Editing a nanobody against a Bacteroidales methyltransferase

The target is a class I SAM-dependent methyltransferase from Bacteroidales, possibly just one domain of it: MQDRHTNRKRYFDELAVSSRKYFLPYLEEFFPITSSTRILEIGCGDGGNLLPFAERQCSVTGIDLAETRILQAREFFAESGCAAQFKAVNVFDMTPEKEKYDVILIHDVIEHIYGHENEAYNSMKNV

The starting binder is a nanobody: EVQLQASGGGLVQAGGSLRLSCAASGSGFHILFFAWYRQSPGKERELVAKSGAGVTIYADSVKGRFTISNDAAKNTVDLQMNSLKPEDTAVYYCNAVLIVARGRGLELDDVWGQGTQVTVSS

In the starting model, the binder's CDR3 does most of the touching. Its I99 lies against target I104, I106 and M124, while its L106 meets target I104 and forms a backbone hydrogen bond with target Y101. Along a target loop, binder R102 and E107 engage K100, and binder L108 and D110 rest on P96. In CDR1, H30 and L32 reach target M124 and I42, and in CDR2, I57 meets target F92.

Every structure and outcome here is computed, and none has been measured. Residues are numbered sequentially along each chain, without an antibody numbering scheme. Each mutant is an edited copy of the running best binder and is compared with it.

1. Would D110M be a stronger or a weaker candidate? Neither, the prediction suggests, so the starting design stays. Methionine rests on target P96 as aspartate does, although the binder moves, parting its I57 from target F92 and its I99 from target I106. The charge at this CDR3 position seems dispensable.

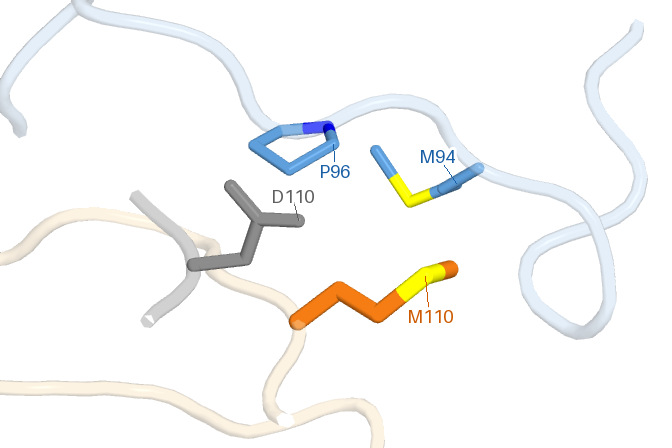
D110M beside target M94 and P96, with the old side chain gray, the new one orange and target residues blue. Only one of the repeated predictions is pictured each time, with dashes for its possible hydrogen bonds; the text counts only contacts that most of the models share.

2. Does predicted binding go up, down or stay flat after D109I? Down. The aspartate only grazes target P96, and the isoleucine mutant cannot be placed reliably on the target. So faint a contact does not explain the loss, though a branched, greasy residue may disturb the shape of CDR3.

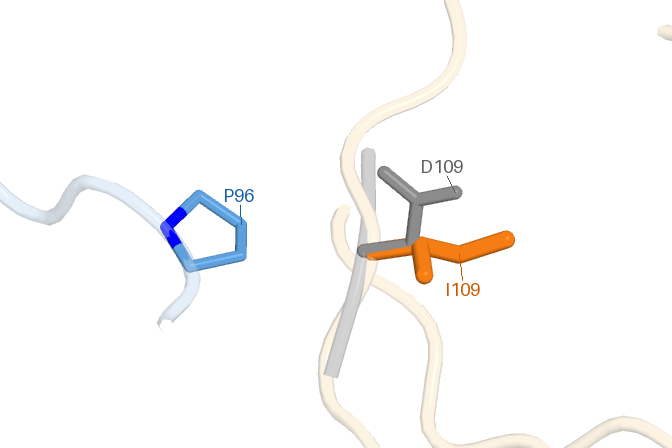
D109I near target P96, with the mutant laid onto the earlier design's pose.

3. How is E107Q/L108F predicted to fare? It fares worse, and its placement is uncertain. Glutamine lacks the charge for a salt bridge with target K100, and phenylalanine is bulkier than the leucine resting on target P96. Either edit could be responsible.

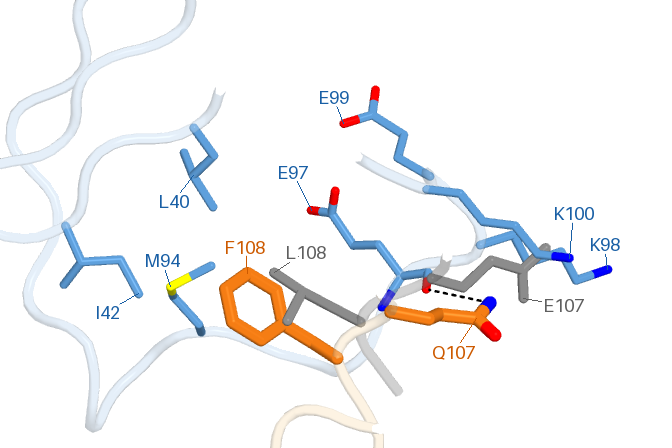
E107Q/L108F with target M94, E97, K98, E99 and K100.

4. What is the computed verdict on G105Y? Neutral, and it is not kept. Glycine merely brushes target R38 and Y101, whereas tyrosine lies against target K100. Binder K50 and V97 also gain contact with target V91 and P96, but binder R102 and E107 lose their hydrogen bond and salt bridge to K100. Gains and losses may cancel.

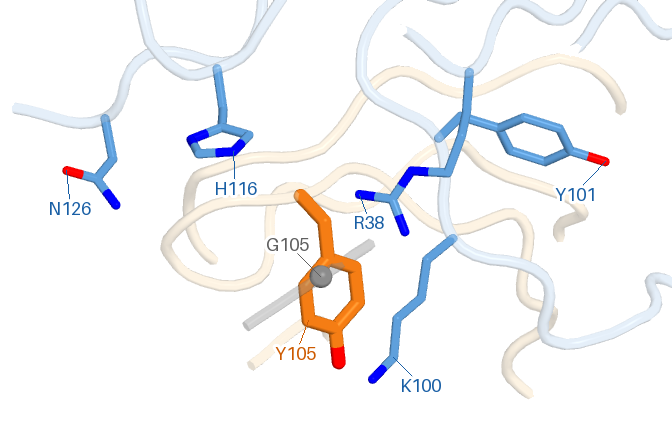
G105Y with target R38, K100 and Y101.

5. Is D110F a stronger or a weaker candidate? Weaker, by prediction. Aspartate's contact with target P96 gives way to a complex with no dependable arrangement. Since methionine is tolerated here, the rigid ring is a likelier problem than the missing charge.

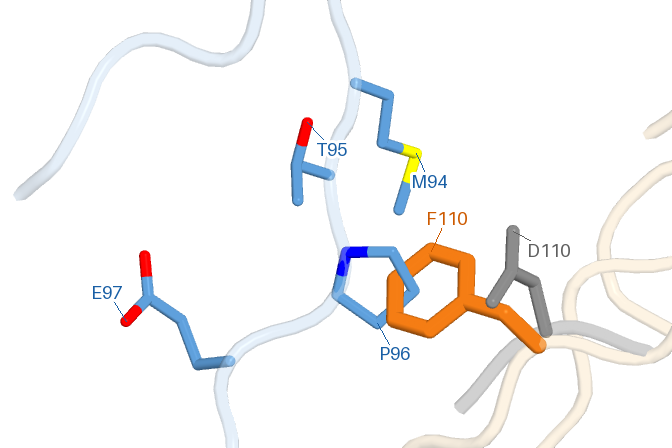
D110F near target M94, T95, P96 and E97, with the mutant laid onto the earlier design's pose.

6. Up, down or flat for modelled binding after L106G? Down, with no trustworthy placement. The leucine covers target I104 while its backbone pairs with target Y101. Glycine removes the hydrophobic side chain and probably loosens the backbone that makes this pairing.

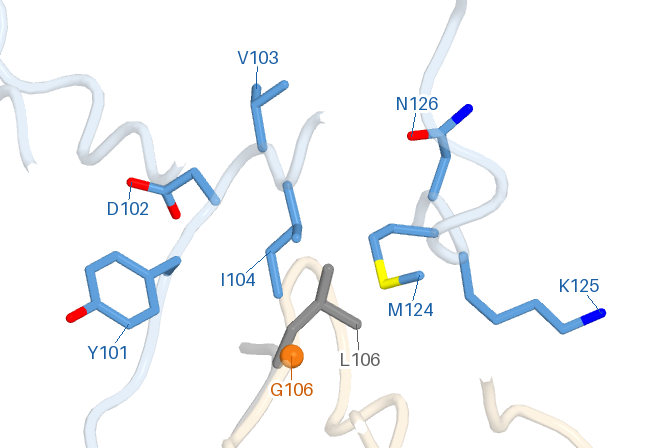
L106G with target Y101, D102, V103 and I104.

7. How does L106F fare in the prediction? It fares worse, again without a settled position on the target. Phenylalanine is hydrophobic, so greasiness alone is evidently not enough. Taken with glycine, this suggests that leucine's size and shape suit the space beside target I104.

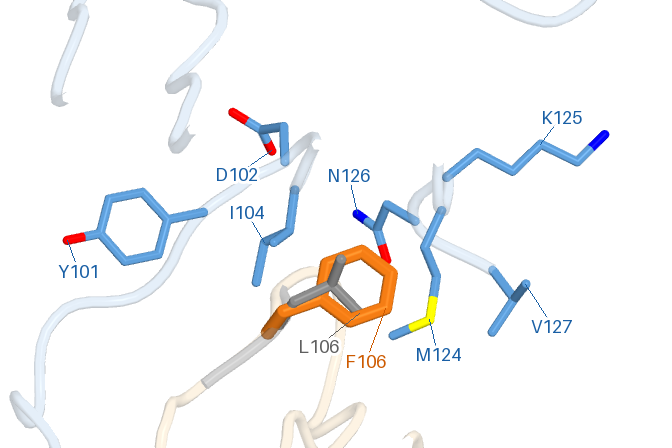
L106F near target Y101, D102, I104 and M124, with the mutant laid onto the earlier design's pose.

8. What is the verdict on V97F? Very favourable: predicted binding improves greatly, and this becomes the running best. Valine, at the base of CDR3, hardly reaches target M94. Phenylalanine spreads across target M94, T95 and P96, and binder L108 gains a backbone hydrogen bond with target E97. Methionine and proline offer good nonpolar surfaces for a ring, which probably fills a gap and steadies the two loops against each other.

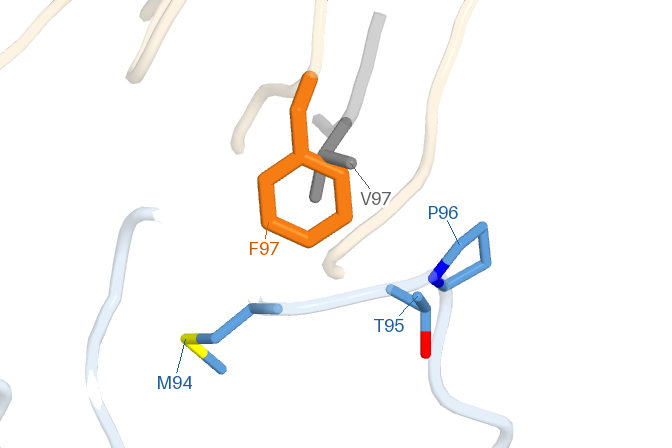
V97F with target M94, T95 and P96.

9. Would H30F/I57E be stronger or weaker? Neither, as modelled, so the V97F design stays. In CDR1, histidine touches target I106 and M124, while phenylalanine keeps only I106. In CDR2, glutamate still meets target F92. The binder resettles, and its I99 and L106 also leave target M124, hinting that this contact is expendable.

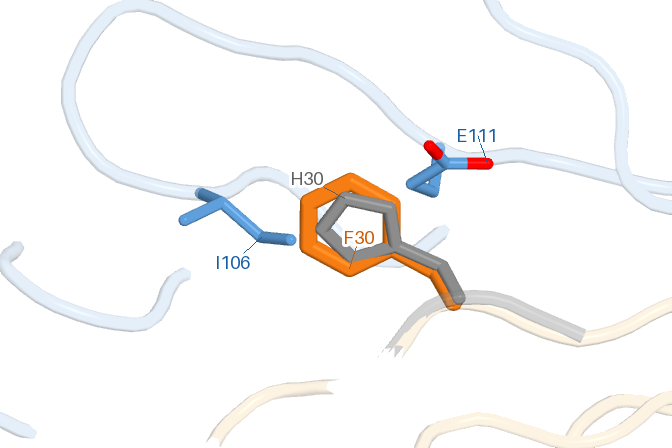
H30F with target I106 and E111, the old binder laid onto the new pose.

10. Up, down or flat after F33Y/I57E? Flat, in the prediction, and the pair is set aside. In CDR1, tyrosine keeps phenylalanine's contact with target F92 and adds V91, which binder L32 now reaches too. The glutamate, unlike isoleucine, only skims F92. The rearranged contacts around this target helix bring no net benefit.

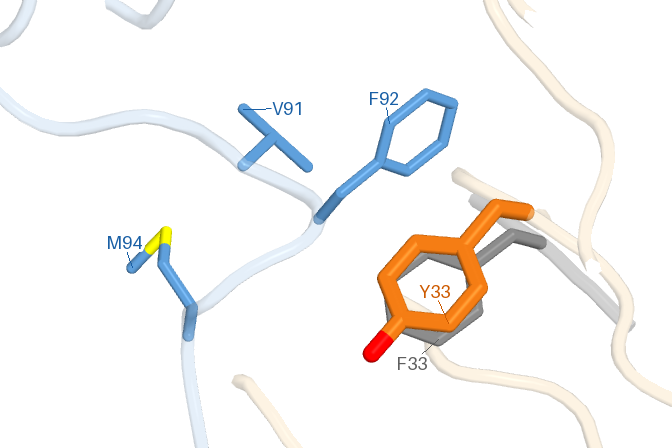
F33Y with target V91, F92 and M94.

11. How is I99Y expected to fare? It fares much worse. Isoleucine sits against target I104, I106 and M124, whereas tyrosine keeps I104 and otherwise meets L40. The binder is displaced, its H30 and L106 leave target M124, and its L106 also leaves target V103. A long ring with a polar tip probably fits these aliphatic strand residues less well than compact isoleucine.

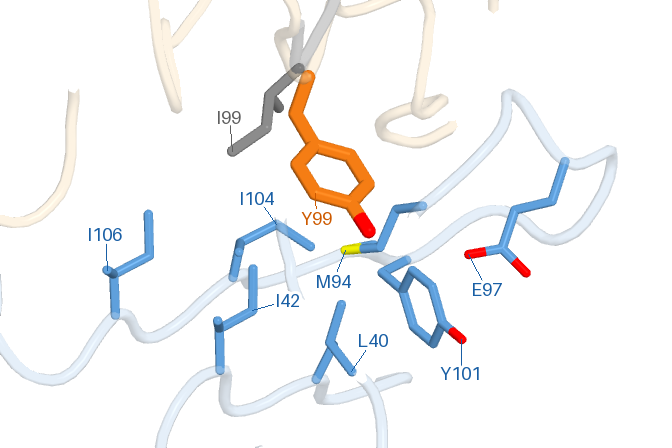
I99Y with target L40, I42, I104 and I106.

12. What is the computed verdict on F33Y/D110E? Neutral, leaving the running best in place. The edited residues keep their partners, target F92 and P96 respectively. As the binder repositions, it gives up target M124, while its H30 hydrogen-bonds to target E111 and its L106 meets target I113. It looks like an even trade.

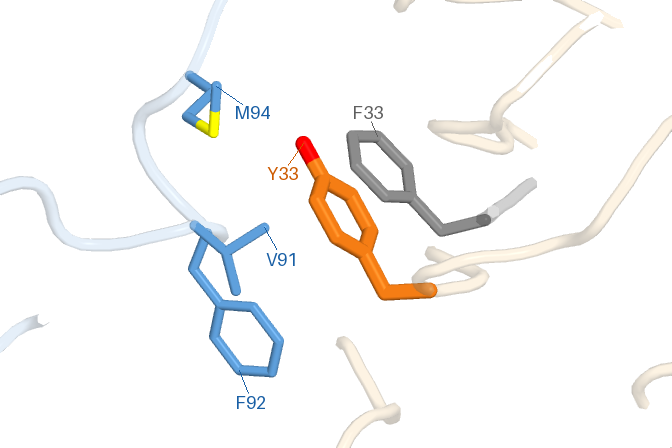
F33Y with target V91, F92 and M94.

13. Is G52A a stronger or a weaker candidate? It is predicted to be equivalent and is not kept. Alanine's methyl group turns a glancing CDR2 contact with target F92 into a fuller one. Binder F33 gains target V91, but the binder slides away from target M124, which may offset the added packing.

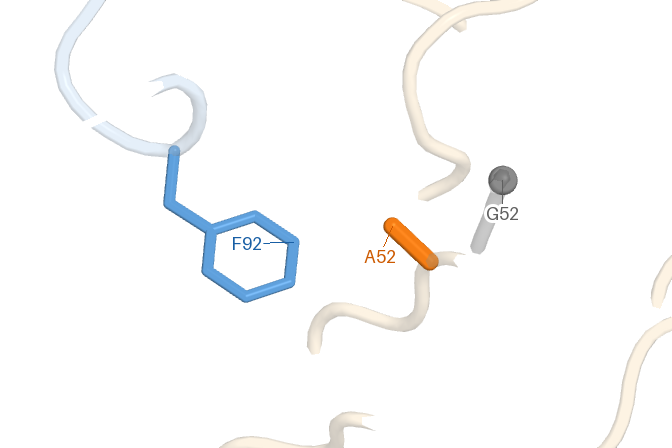
G52A with target F92.

14. Up, down or flat for predicted binding after F33Y alone? Flat, so nothing is carried forward. The ring touches target V91 as well as F92, but the added hydroxyl shows no hydrogen bond to the target. The extra touch apparently counts for little.

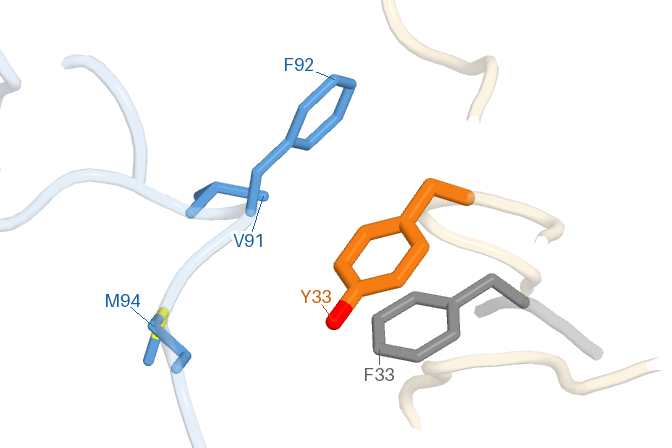
F33Y with target V91, F92 and M94.

15. How does F33Y/V55S fare? It is predicted to fare better, and both edits join V97F in the running best. Serine keeps valine's CDR2 contact with target F92. The binder shifts off target M124, and its Y33, lying against target V91 and F92, now hydrogen-bonds to the backbone of target M94. Because F33Y alone is neutral, the smaller serine may let the tyrosine settle into bonding position. V55S is not tried alone, so its independent worth is unknown.

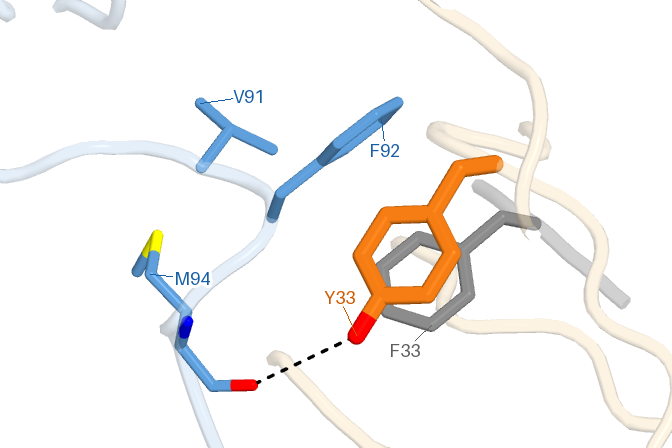
F33Y with target V91, F92 and M94.

16. What is the verdict on F97W? Strongly unfavourable, with much weaker predicted binding. Tryptophan touches the same target M94, T95 and P96, while binder Y33 loses target V91. That small difference hardly explains so large a drop, but the double ring may crowd a space that phenylalanine fills comfortably.

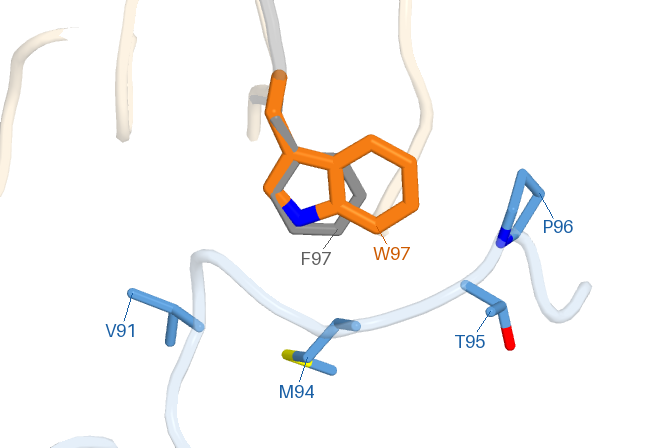
F97W with target V91, M94, T95 and P96.

17. Would D110N be stronger or weaker? Neither, according to the model, and aspartate stays. Asparagine has a similar shape without the charge and keeps the contact with target P96. As with methionine, this suggests that the acid group matters little.

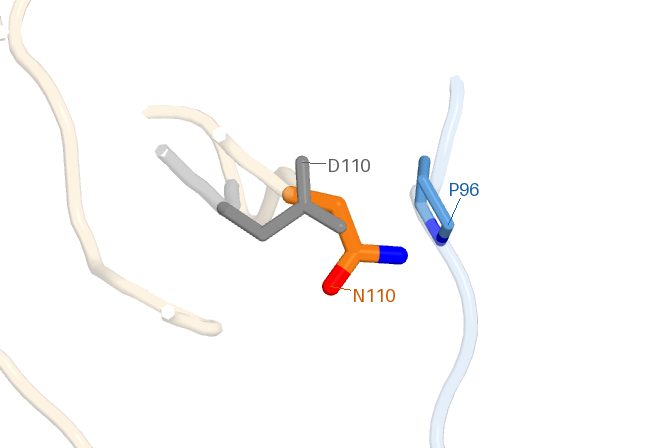
D110N with target P96.

18. Up, down or flat after G52A/F97V? Down, by prediction. Alanine again leans on target F92, but valine gives up target T95 and P96 and scarcely reaches M94. Binder L32 and L108 pick up target M94, and binder Y33 bonds to the backbone of target F92, without making up the deficit. Since G52A is neutral in an earlier background, losing the ring is the likelier cause.

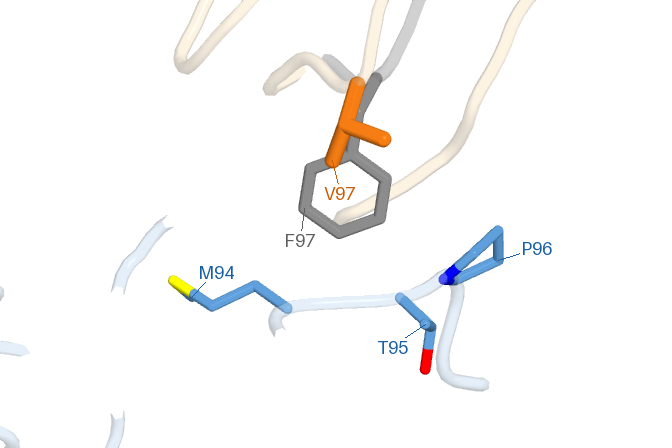
F97V with target M94, T95 and P96.

The best design overall carries F33Y/V55S/V97F, has a confidently modelled interface and is predicted to bind far better than the start: EVQLQASGGGLVQAGGSLRLSCAASGSGFHILYFAWYRQSPGKERELVAKSGAGSTIYADSVKGRFTISNDAAKNTVDLQMNSLKPEDTAVYYCNAFLIVARGRGLELDDVWGQGTQVTVSS

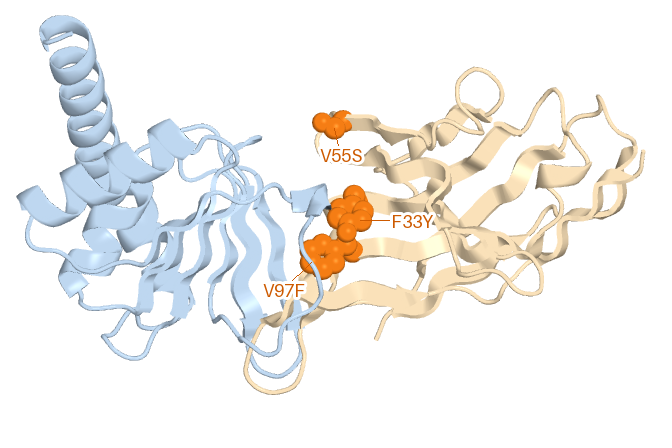
The whole final complex, with the target pale blue, the binder pale orange and the side chains that differ from the start as orange spheres.

What does this target want from a binder? The predictions favor well-fitted hydrophobic side chains supported by backbone hydrogen bonds. Phenylalanine at binder position 97 covers the target's M94 to P96 loop, where valine seems too small and tryptophan too large. Binder I99 and L106 suit the aliphatic strand surface around target I104. Around target V91 and F92, the favored pairing is Y33 with the small S55, the tyrosine hydrogen-bonding to the backbone of target M94. The final model also ties the CDR3 backbone to target R38, E97, K100 and Y101.

The predictions are more forgiving at binder positions 30, 52, 57 and 105, and contact with target M124 appears optional. Position 110 tolerates methionine, asparagine and, alongside F33Y, glutamate. They argue against the larger rings tried at 99, 106 and 110, glycine at 106, isoleucine at 109 and the E107Q/L108F pair.